Researcher: The target is peptidyl-tRNA hydrolase from Sordariomycetes: MITPFSGHFALSALQKMFPQEHPPFTSQRFGRKATLASVGRKYVLLQCPTLMNVSGPWVAAAWKGMLADEGLKPPQLPLILVHDDLEEDPGVVKIKKWSSSHRGHNGVKSTHASLVAAQYPGALWARITIGIGRPDARDRTTVSDHVLRKMTQMEKSTIQDQSAPALFQALLNLERSWS

The starting minibinder is: RKYFDEDSDGFYVGISRGIDISLVSDEKFMAFSRQDKFELLAEMADEVGETLTREQFDAMSDEEWLALFQRLKKKLI

Predicted structure:
């Protein structure tokens, strides 16, 4: 199975980090698609079901759909994208401003095109990156192979033991910065 | 409220583990395992409103798989 190094596994690991039980991921409908979701009292964790190139319209539809379903305005529903980053060492977690450069990440590029900050004043959007490292060779084929590779058991352990706790801390830091 | 208690502060979306199809060359696609070819083509078809069943896939030649990949890719990028 083609399984890029990704935020899906990190979200699964994060789901187990919460001090109160967070529901297991189940198939639920978001953005008009069946979506693996863990819907807690405070956090909704969604594993985007689309190909990366078209993820932006889905993210926008899911976020706006929840606003409508819950009767919320944009500042009342923070949106955080969790995604890979070639510019950070494997497993390193960083908070990024929503508008910071996507550095060629087509999922982030798609999402920026679908969710324009000027259209939603006061919206609380952020990105959290998980490093996957950059290969020594920078040609498109080598980068593509690196991004598309199957995670090793060691990489899975890094996500569970290092990245998930750091991701949880990043969530707390964002909440504090937005309060 | 359906999803949150009264003071909810979070909505978190993992970026798709889905494949960036612009990074998948014809050569890379043809190097995938049989199962991975099927899963990718089926997902690509679904995104453009088509369906590819396992039976249809199994009846196709390698050349037909590549042609389908190329056609679906053009619709997605």
């Amino acid at each position: 199975m083609i399984t890029p190094f990704s935020g899906h596994f990190a979200l699964s690991a994060l789901q187990k980090m919460f001090p109160q039980e967070h529901p297991p991921f189940t198939s639920q409908r978001f953005g008009r698609k069946a979506t693996l979701a863990s819907v807690g009292r405070k956090y909704v964790l969604l594993q985007c079901p689309t190909l990366m190139n078209v993820s932006g319209p889905w993210v926008a539809a899911a976020w706006k759909g929840m606003l409508a379903d819950e009767g919320l305005k944009p500042p009342q529903l923070p949106l955080i994208l969790v995604h890979d980053d070639l510019e950070e060492d494997p497993g390193v977690v960083k908070i990024k401003k929503w508008s910071s450069s996507h550095r060629g990440h087509n999922g982030v590029k798609s999402t920026h095109a679908s969710l324009v900050a000027a259209q939603y004043p006061g919206a609380l959007w952020a990105r959290i990156t998980i490093g996957i490292g950059r290969p020594d060779a920078r040609d498109r084929t080598t980068v593509s192979d690196h991004v598309l590779r199957k995670m090793t058991q060691m990489e899975k352990s890094t996500i569970q033991d290092q990245s998930a706790p750091a991701l949880f801390q990043a969530l707390l830091n964002l909440e504090r910065s937005w309060s | 409220r359906k999803y949150f208690d009264e003071d909810s502060d979070g909505f978190y979306v993992g970026i798709s583990r889905g494949i960036d199809i612009s990074l998948v060359s014809d050569e890379k696609f043809m190097a995938f395992s049989r199962q991975d070819k099927f899963e990718l083509l089926a997902e690509m078809a679904d995104e453009v409103g088509e369906t590819l069943t396992r039976e249809q896939f199994d009846a196709m030649s390698d050349e037909e798989w590549l042609a389908l990949f190329q056609r679906l890719k053009k619709k997605l990028i």

Modeller: All structures and binding changes here are computed predictions, not measurements.

Researcher: What happens to binding if we go with F32M, in a binder loop? The start has no reliable pose to show contacts.

Modeller: Predicted binding is roughly unchanged. The pose remains uncertain, and we keep the start.

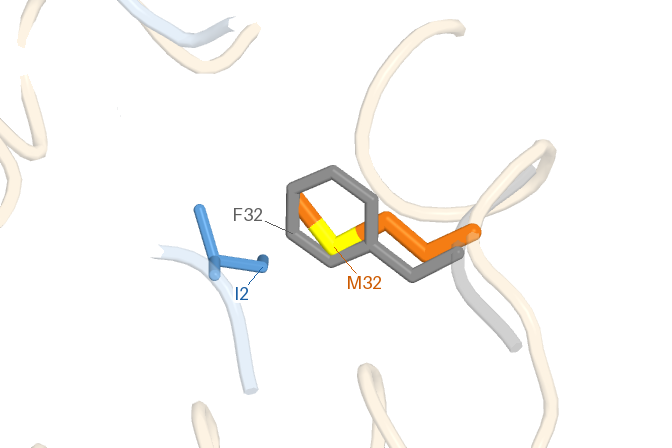
F32M near target I2, with the old side chain gray, the new one orange and target residues blue. Here and below, any dashes link polar atoms that lie close in one sampled model; a bond that most other predictions lack is treated as absent in the text.

Researcher: Would E47K, in the binder's second helix, disrupt binding?

Modeller: Yes, predicted binding weakens. The swap reverses a charge, but neither version docks convincingly, so contacts can't explain the decline.

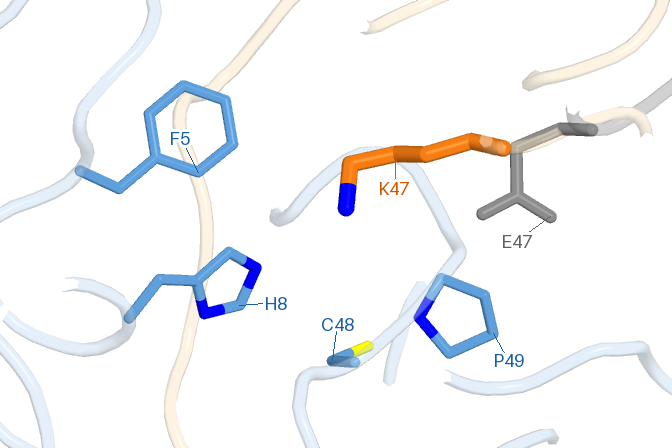
E47K near target F5, H8, C48 and P49, with the old binder overlaid on the new pose.

Researcher: If we introduce K2Y in the opening loop, should we expect improvement?

Modeller: No, expect no meaningful change. The binder still has no dependable placement.

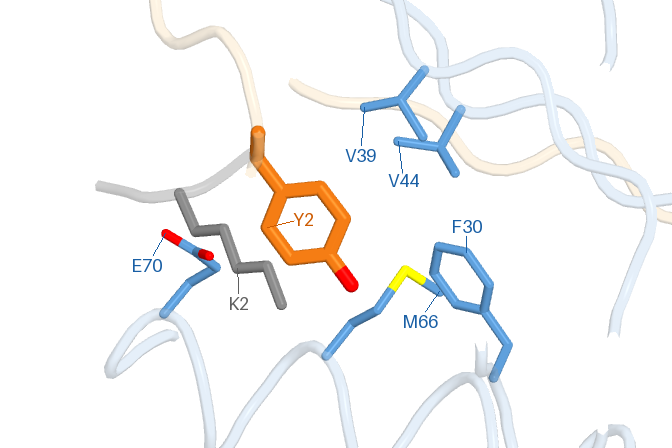
K2Y near target F30, V39, M66 and E70.

Researcher: What happens with D5E/F11Y/E47R, spanning that loop and the second helix?

Modeller: Predicted binding stays about level, so we keep the start. Binder E5 makes a backbone hydrogen bond with target R41, and Y11 rests against target L72, while R47 finds no lasting partner.

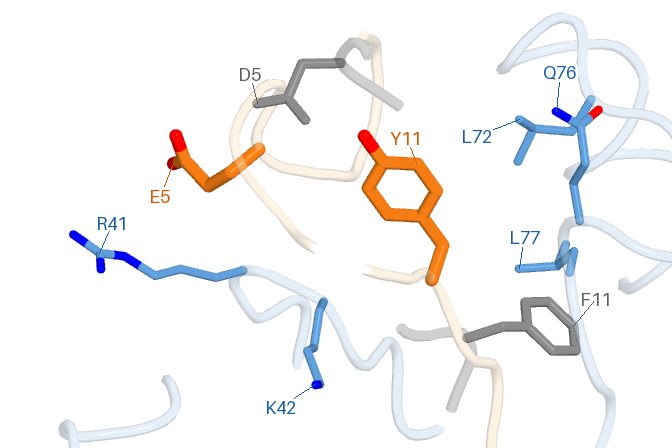
F11Y and D5E near target R41, K42 and L72, with the old binder overlaid on the new pose.

Researcher: Would R17F, just after the binder's strand, disrupt binding?

Modeller: No, predicted binding improves greatly, and this candidate becomes the current lead. The ring nestles among target M52, S55, L81, H83, H105 and G107, while the backbone hydrogen-bonds to target H8. This partly hydrophobic pocket probably suits phenylalanine better than arginine, whose charge is costly to bury.

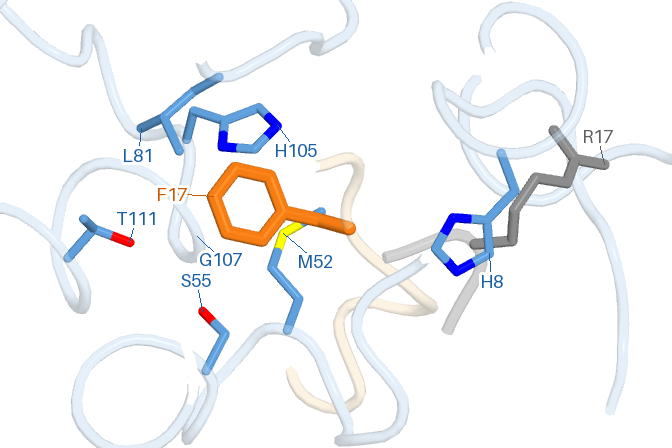
R17F near target H8, M52, L81 and H105, with the old binder overlaid on the new pose.

Researcher: Binder F11 now touches target K42, V44, M66, L72 and L77. Should we expect F11N to help?

Modeller: No, expect little difference, so we leave it out. Asparagine keeps only target L72, suggesting that the ring is dispensable despite its contacts.

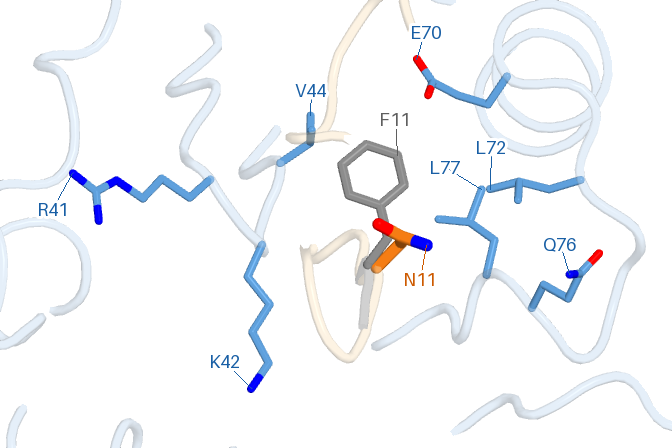
F11N near target K42, V44, L72 and L77.

Researcher: What happens with I15L/D20M/E47H? In the strand, I15 contacts target L46, W58, V59 and L79. Loop residue D20 hydrogen-bonds to target N53 and N106, and E47 forms a salt bridge with target K33.

Modeller: Predicted binding gets much weaker, and no reliable pose remains. Leucine's different branching may fit poorly, methionine cannot replace aspartate's hydrogen bonds, and histidine lacks the negative charge. Any of these could contribute.

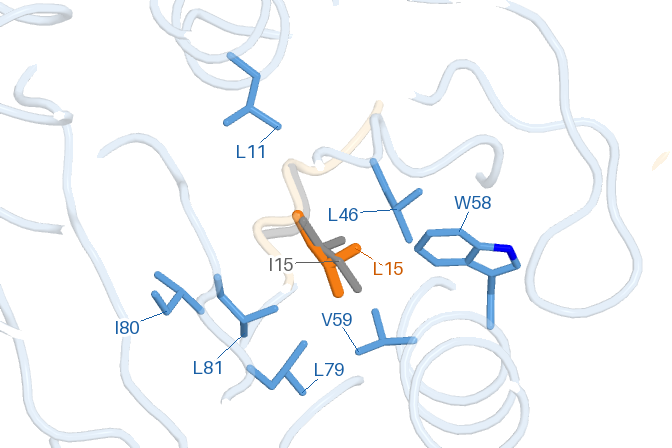
I15L near target L46, W58, V59 and L79.

Researcher: Besides that salt bridge, binder E47 lies against target T50 and V54. Would E47D disrupt binding?

Modeller: No, it enhances predicted binding and joins the current lead. Aspartate keeps those contacts and adds a hydrogen bond to the backbone of target L51, a residue that binder L76 now touches too. The shorter side chain may position its carboxylate better.

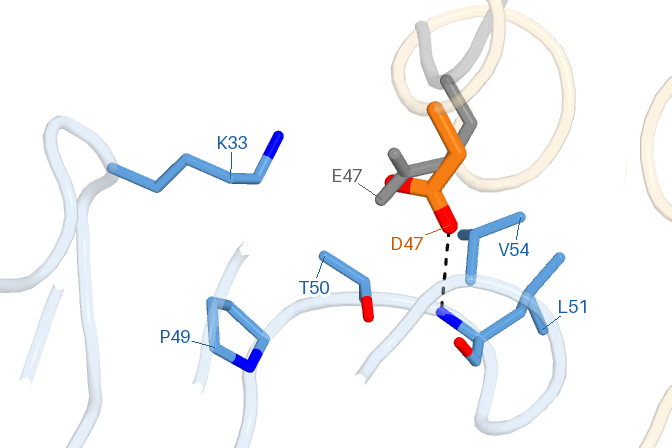
E47D near target K33, T50, L51 and V54.

Researcher: If we replace that aspartate through D47A, should we expect improvement?

Modeller: No, expect a decline. Alanine only grazes target L51 and V54, losing both the salt bridge and the hydrogen bond. That suggests the carboxylate matters beyond simply having a short side chain, and D47 stays.

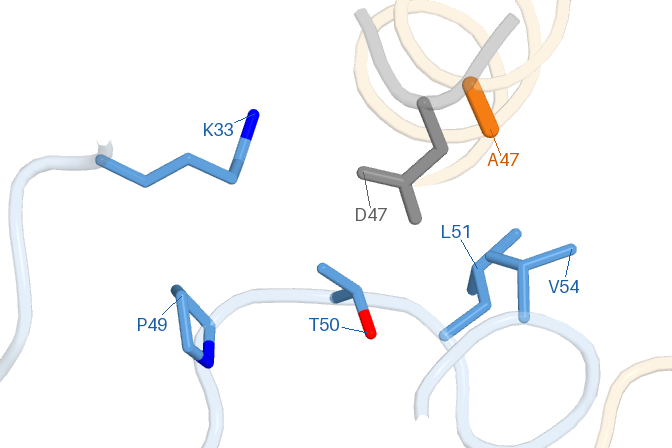
D47A near target K33, T50, L51 and V54.

Researcher: Binder loop residue G10 just brushes target K42. What happens with G10D?

Modeller: Nothing much in the prediction, so glycine stays. Aspartate also only brushes that lysine, and binder D9 loses its salt bridge to it. A nearby opposite charge doesn't guarantee a gain.

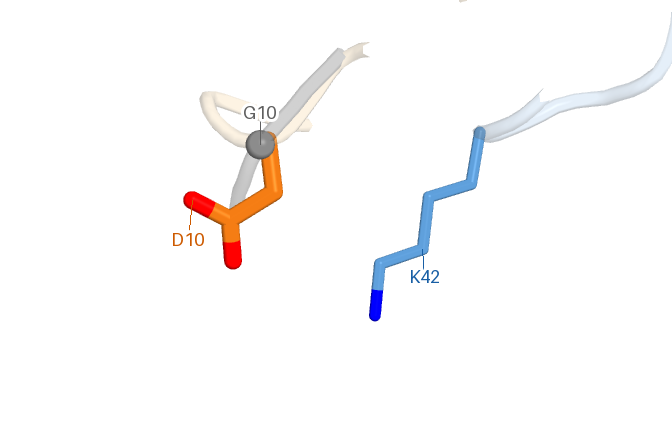
G10D near target K42.

Researcher: Would F4W/E39W/L40F disrupt binding? Loop residue F4 sits against target K42, V44, M66, E70 and L77. In the second helix, E39 touches target M1 and L40 touches target I2.

Modeller: Yes, predicted binding suffers. Binder W4 skims target E70, W39 has no consistent contact, and F40 hardly reaches target L51. The bulkier rings seem to fit less well, though no single swap can be blamed.

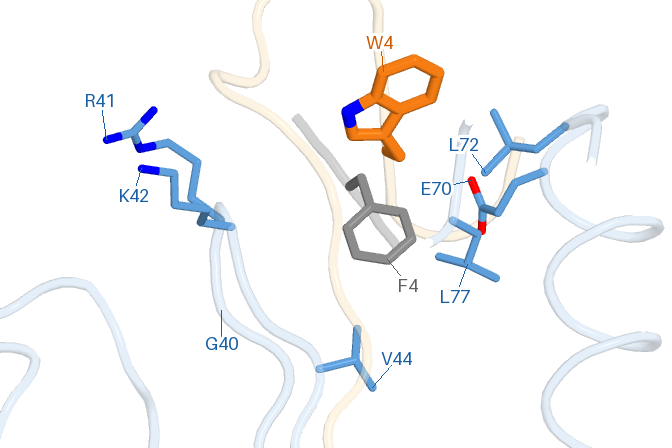
F4W near target K42, V44, E70 and L77.

Researcher: Should we expect improvement from F11G/G14N/E43L? Binder F11 now touches just target L72, strand residue G14 pairs with the backbone of target V44 and L46, and helical E43 contacts target L51.

Modeller: Yes, improvement is expected, and all three enter the current lead. G11 makes a backbone hydrogen bond with target Q76. N14 keeps the pairing and adds packing against target L45, I80 and L171, while L43 gives target L51 a nonpolar neighbour. Loop flexibility, filled space or a better hydrophobic match could each help, but their effects aren't separated.

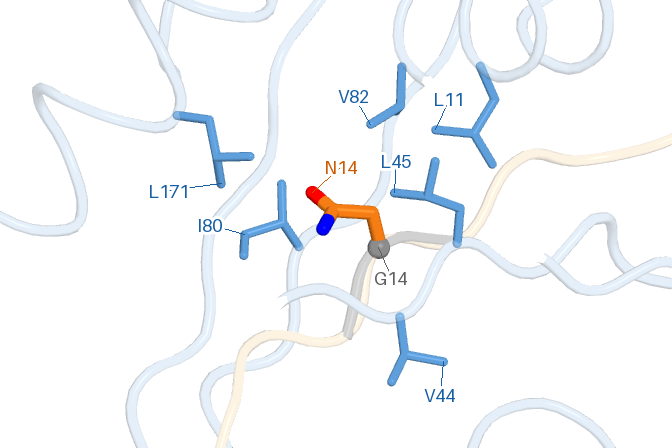
G14N near target V44, L45, I80 and L171.

Researcher: What happens if we exchange that newly packed asparagine through N14V?

Modeller: Predicted binding is roughly unchanged, so N14 stays. Valine preserves the backbone pairing and touches target L11, L45 and I80, suggesting that the amide isn't essential.

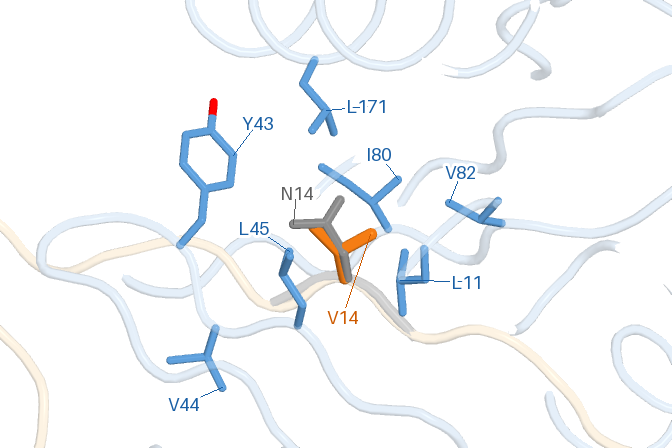
N14V near target L11, L45, I80 and L171.

Researcher: Would K2F/V13Y/S16Y disrupt binding? Binder K2 has a salt bridge with target D69. Along the strand, V13 contacts target L46, M66, L77 and L79, and S16 hydrogen-bonds to target H8.

Modeller: Yes, predicted binding falls sharply. F2 has no stable contact, and Y16 loses serine's hydrogen bond. Y13 additionally reaches target residues including F30 and W63, and the backbone pairing survives. Lost polar contacts or crowding along the strand may be responsible, but the swaps aren't isolated.

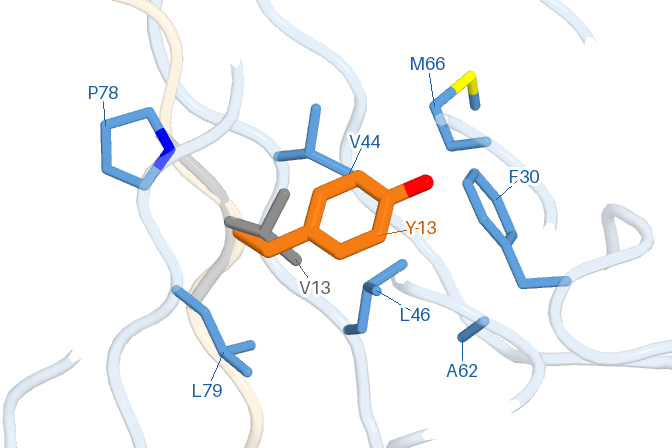
V13Y near target F30, L46, M66 and L79.

Researcher: If we introduce V13I alone in that hydrophobic patch, should we expect improvement?

Modeller: No, expect no meaningful change, so valine stays. Isoleucine retains its contacts and adds target W63, so a little extra bulk seems tolerated. Binder K2 also loses its salt bridge here, hinting that this link is dispensable.

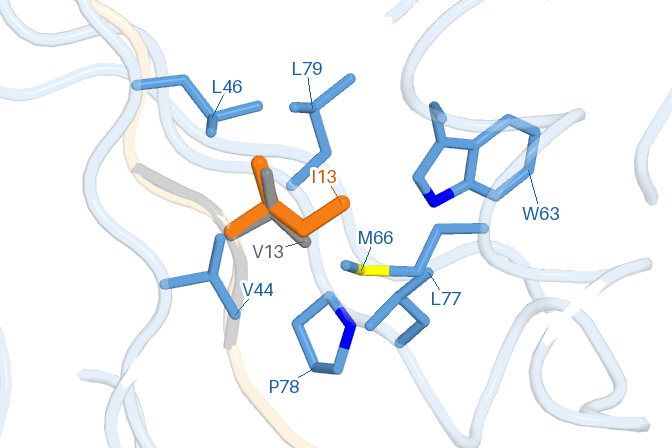
V13I near target L46, W63, M66 and L79.

Researcher: Binder R1 lies against target E70 and hydrogen-bonds to its backbone. What happens with R1K?

Modeller: Predicted binding holds about steady, and arginine stays. Lysine keeps the packing but loses the bond, while binder Y3 gains one to target D69, perhaps compensating.

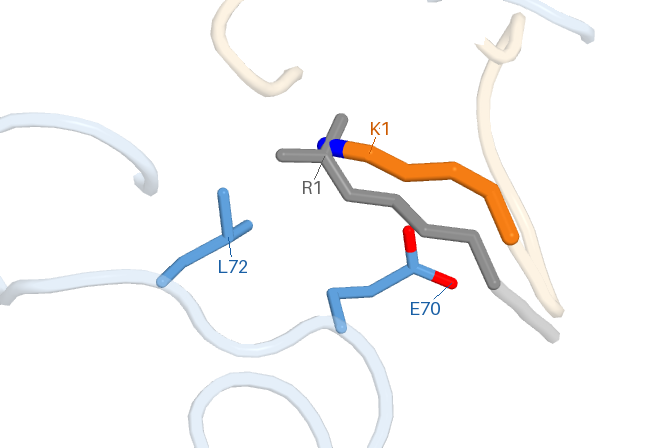
R1K near target E70 and L72.

Researcher: Which candidate comes out best overall?

Modeller: The one carrying F11G/G14N/R17F/E43L/E47D, predicted to bind far better than the start: RKYFDEDSDGGYVNISFGIDISLVSDEKFMAFSRQDKFELLALMADDVGETLTREQFDAMSDEEWLALFQRLKKKLI

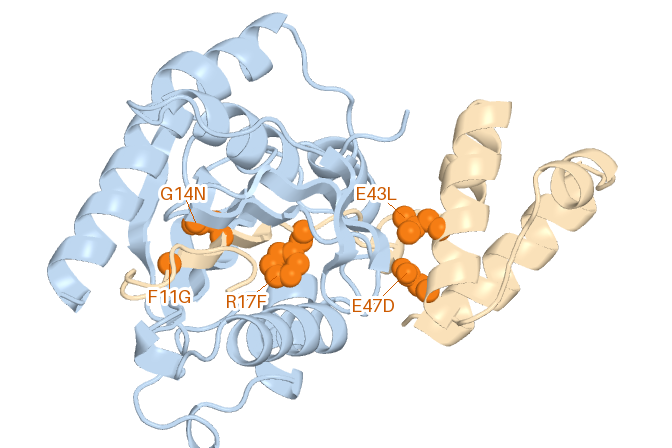
The final complex, with the target pale blue, the binder pale orange and side chains that differ from the start as orange spheres.

Researcher: What does this target want from a binder?

Modeller: The predictions most clearly favor phenylalanine at binder position 17, in the pocket around target M52, L81 and H105, and a short acidic side chain at 47, beside target L51.

They also favor a strand at binder positions 12 to 16 that pairs with the target's backbone. It takes valine or isoleucine at 13 and asparagine or valine at 14. Binder F4, I15 and L43 supply hydrophobic packing, and S16 and D20 supply hydrogen bonds, though the evidence for these comes from combined swaps. Binder positions 1, 10 and 11 appear more forgiving.

The predictions argue against arginine at 17, losing the carboxylate at 47, changing I15 and D20 along with it, and adding several large aromatics at once where smaller residues already fit.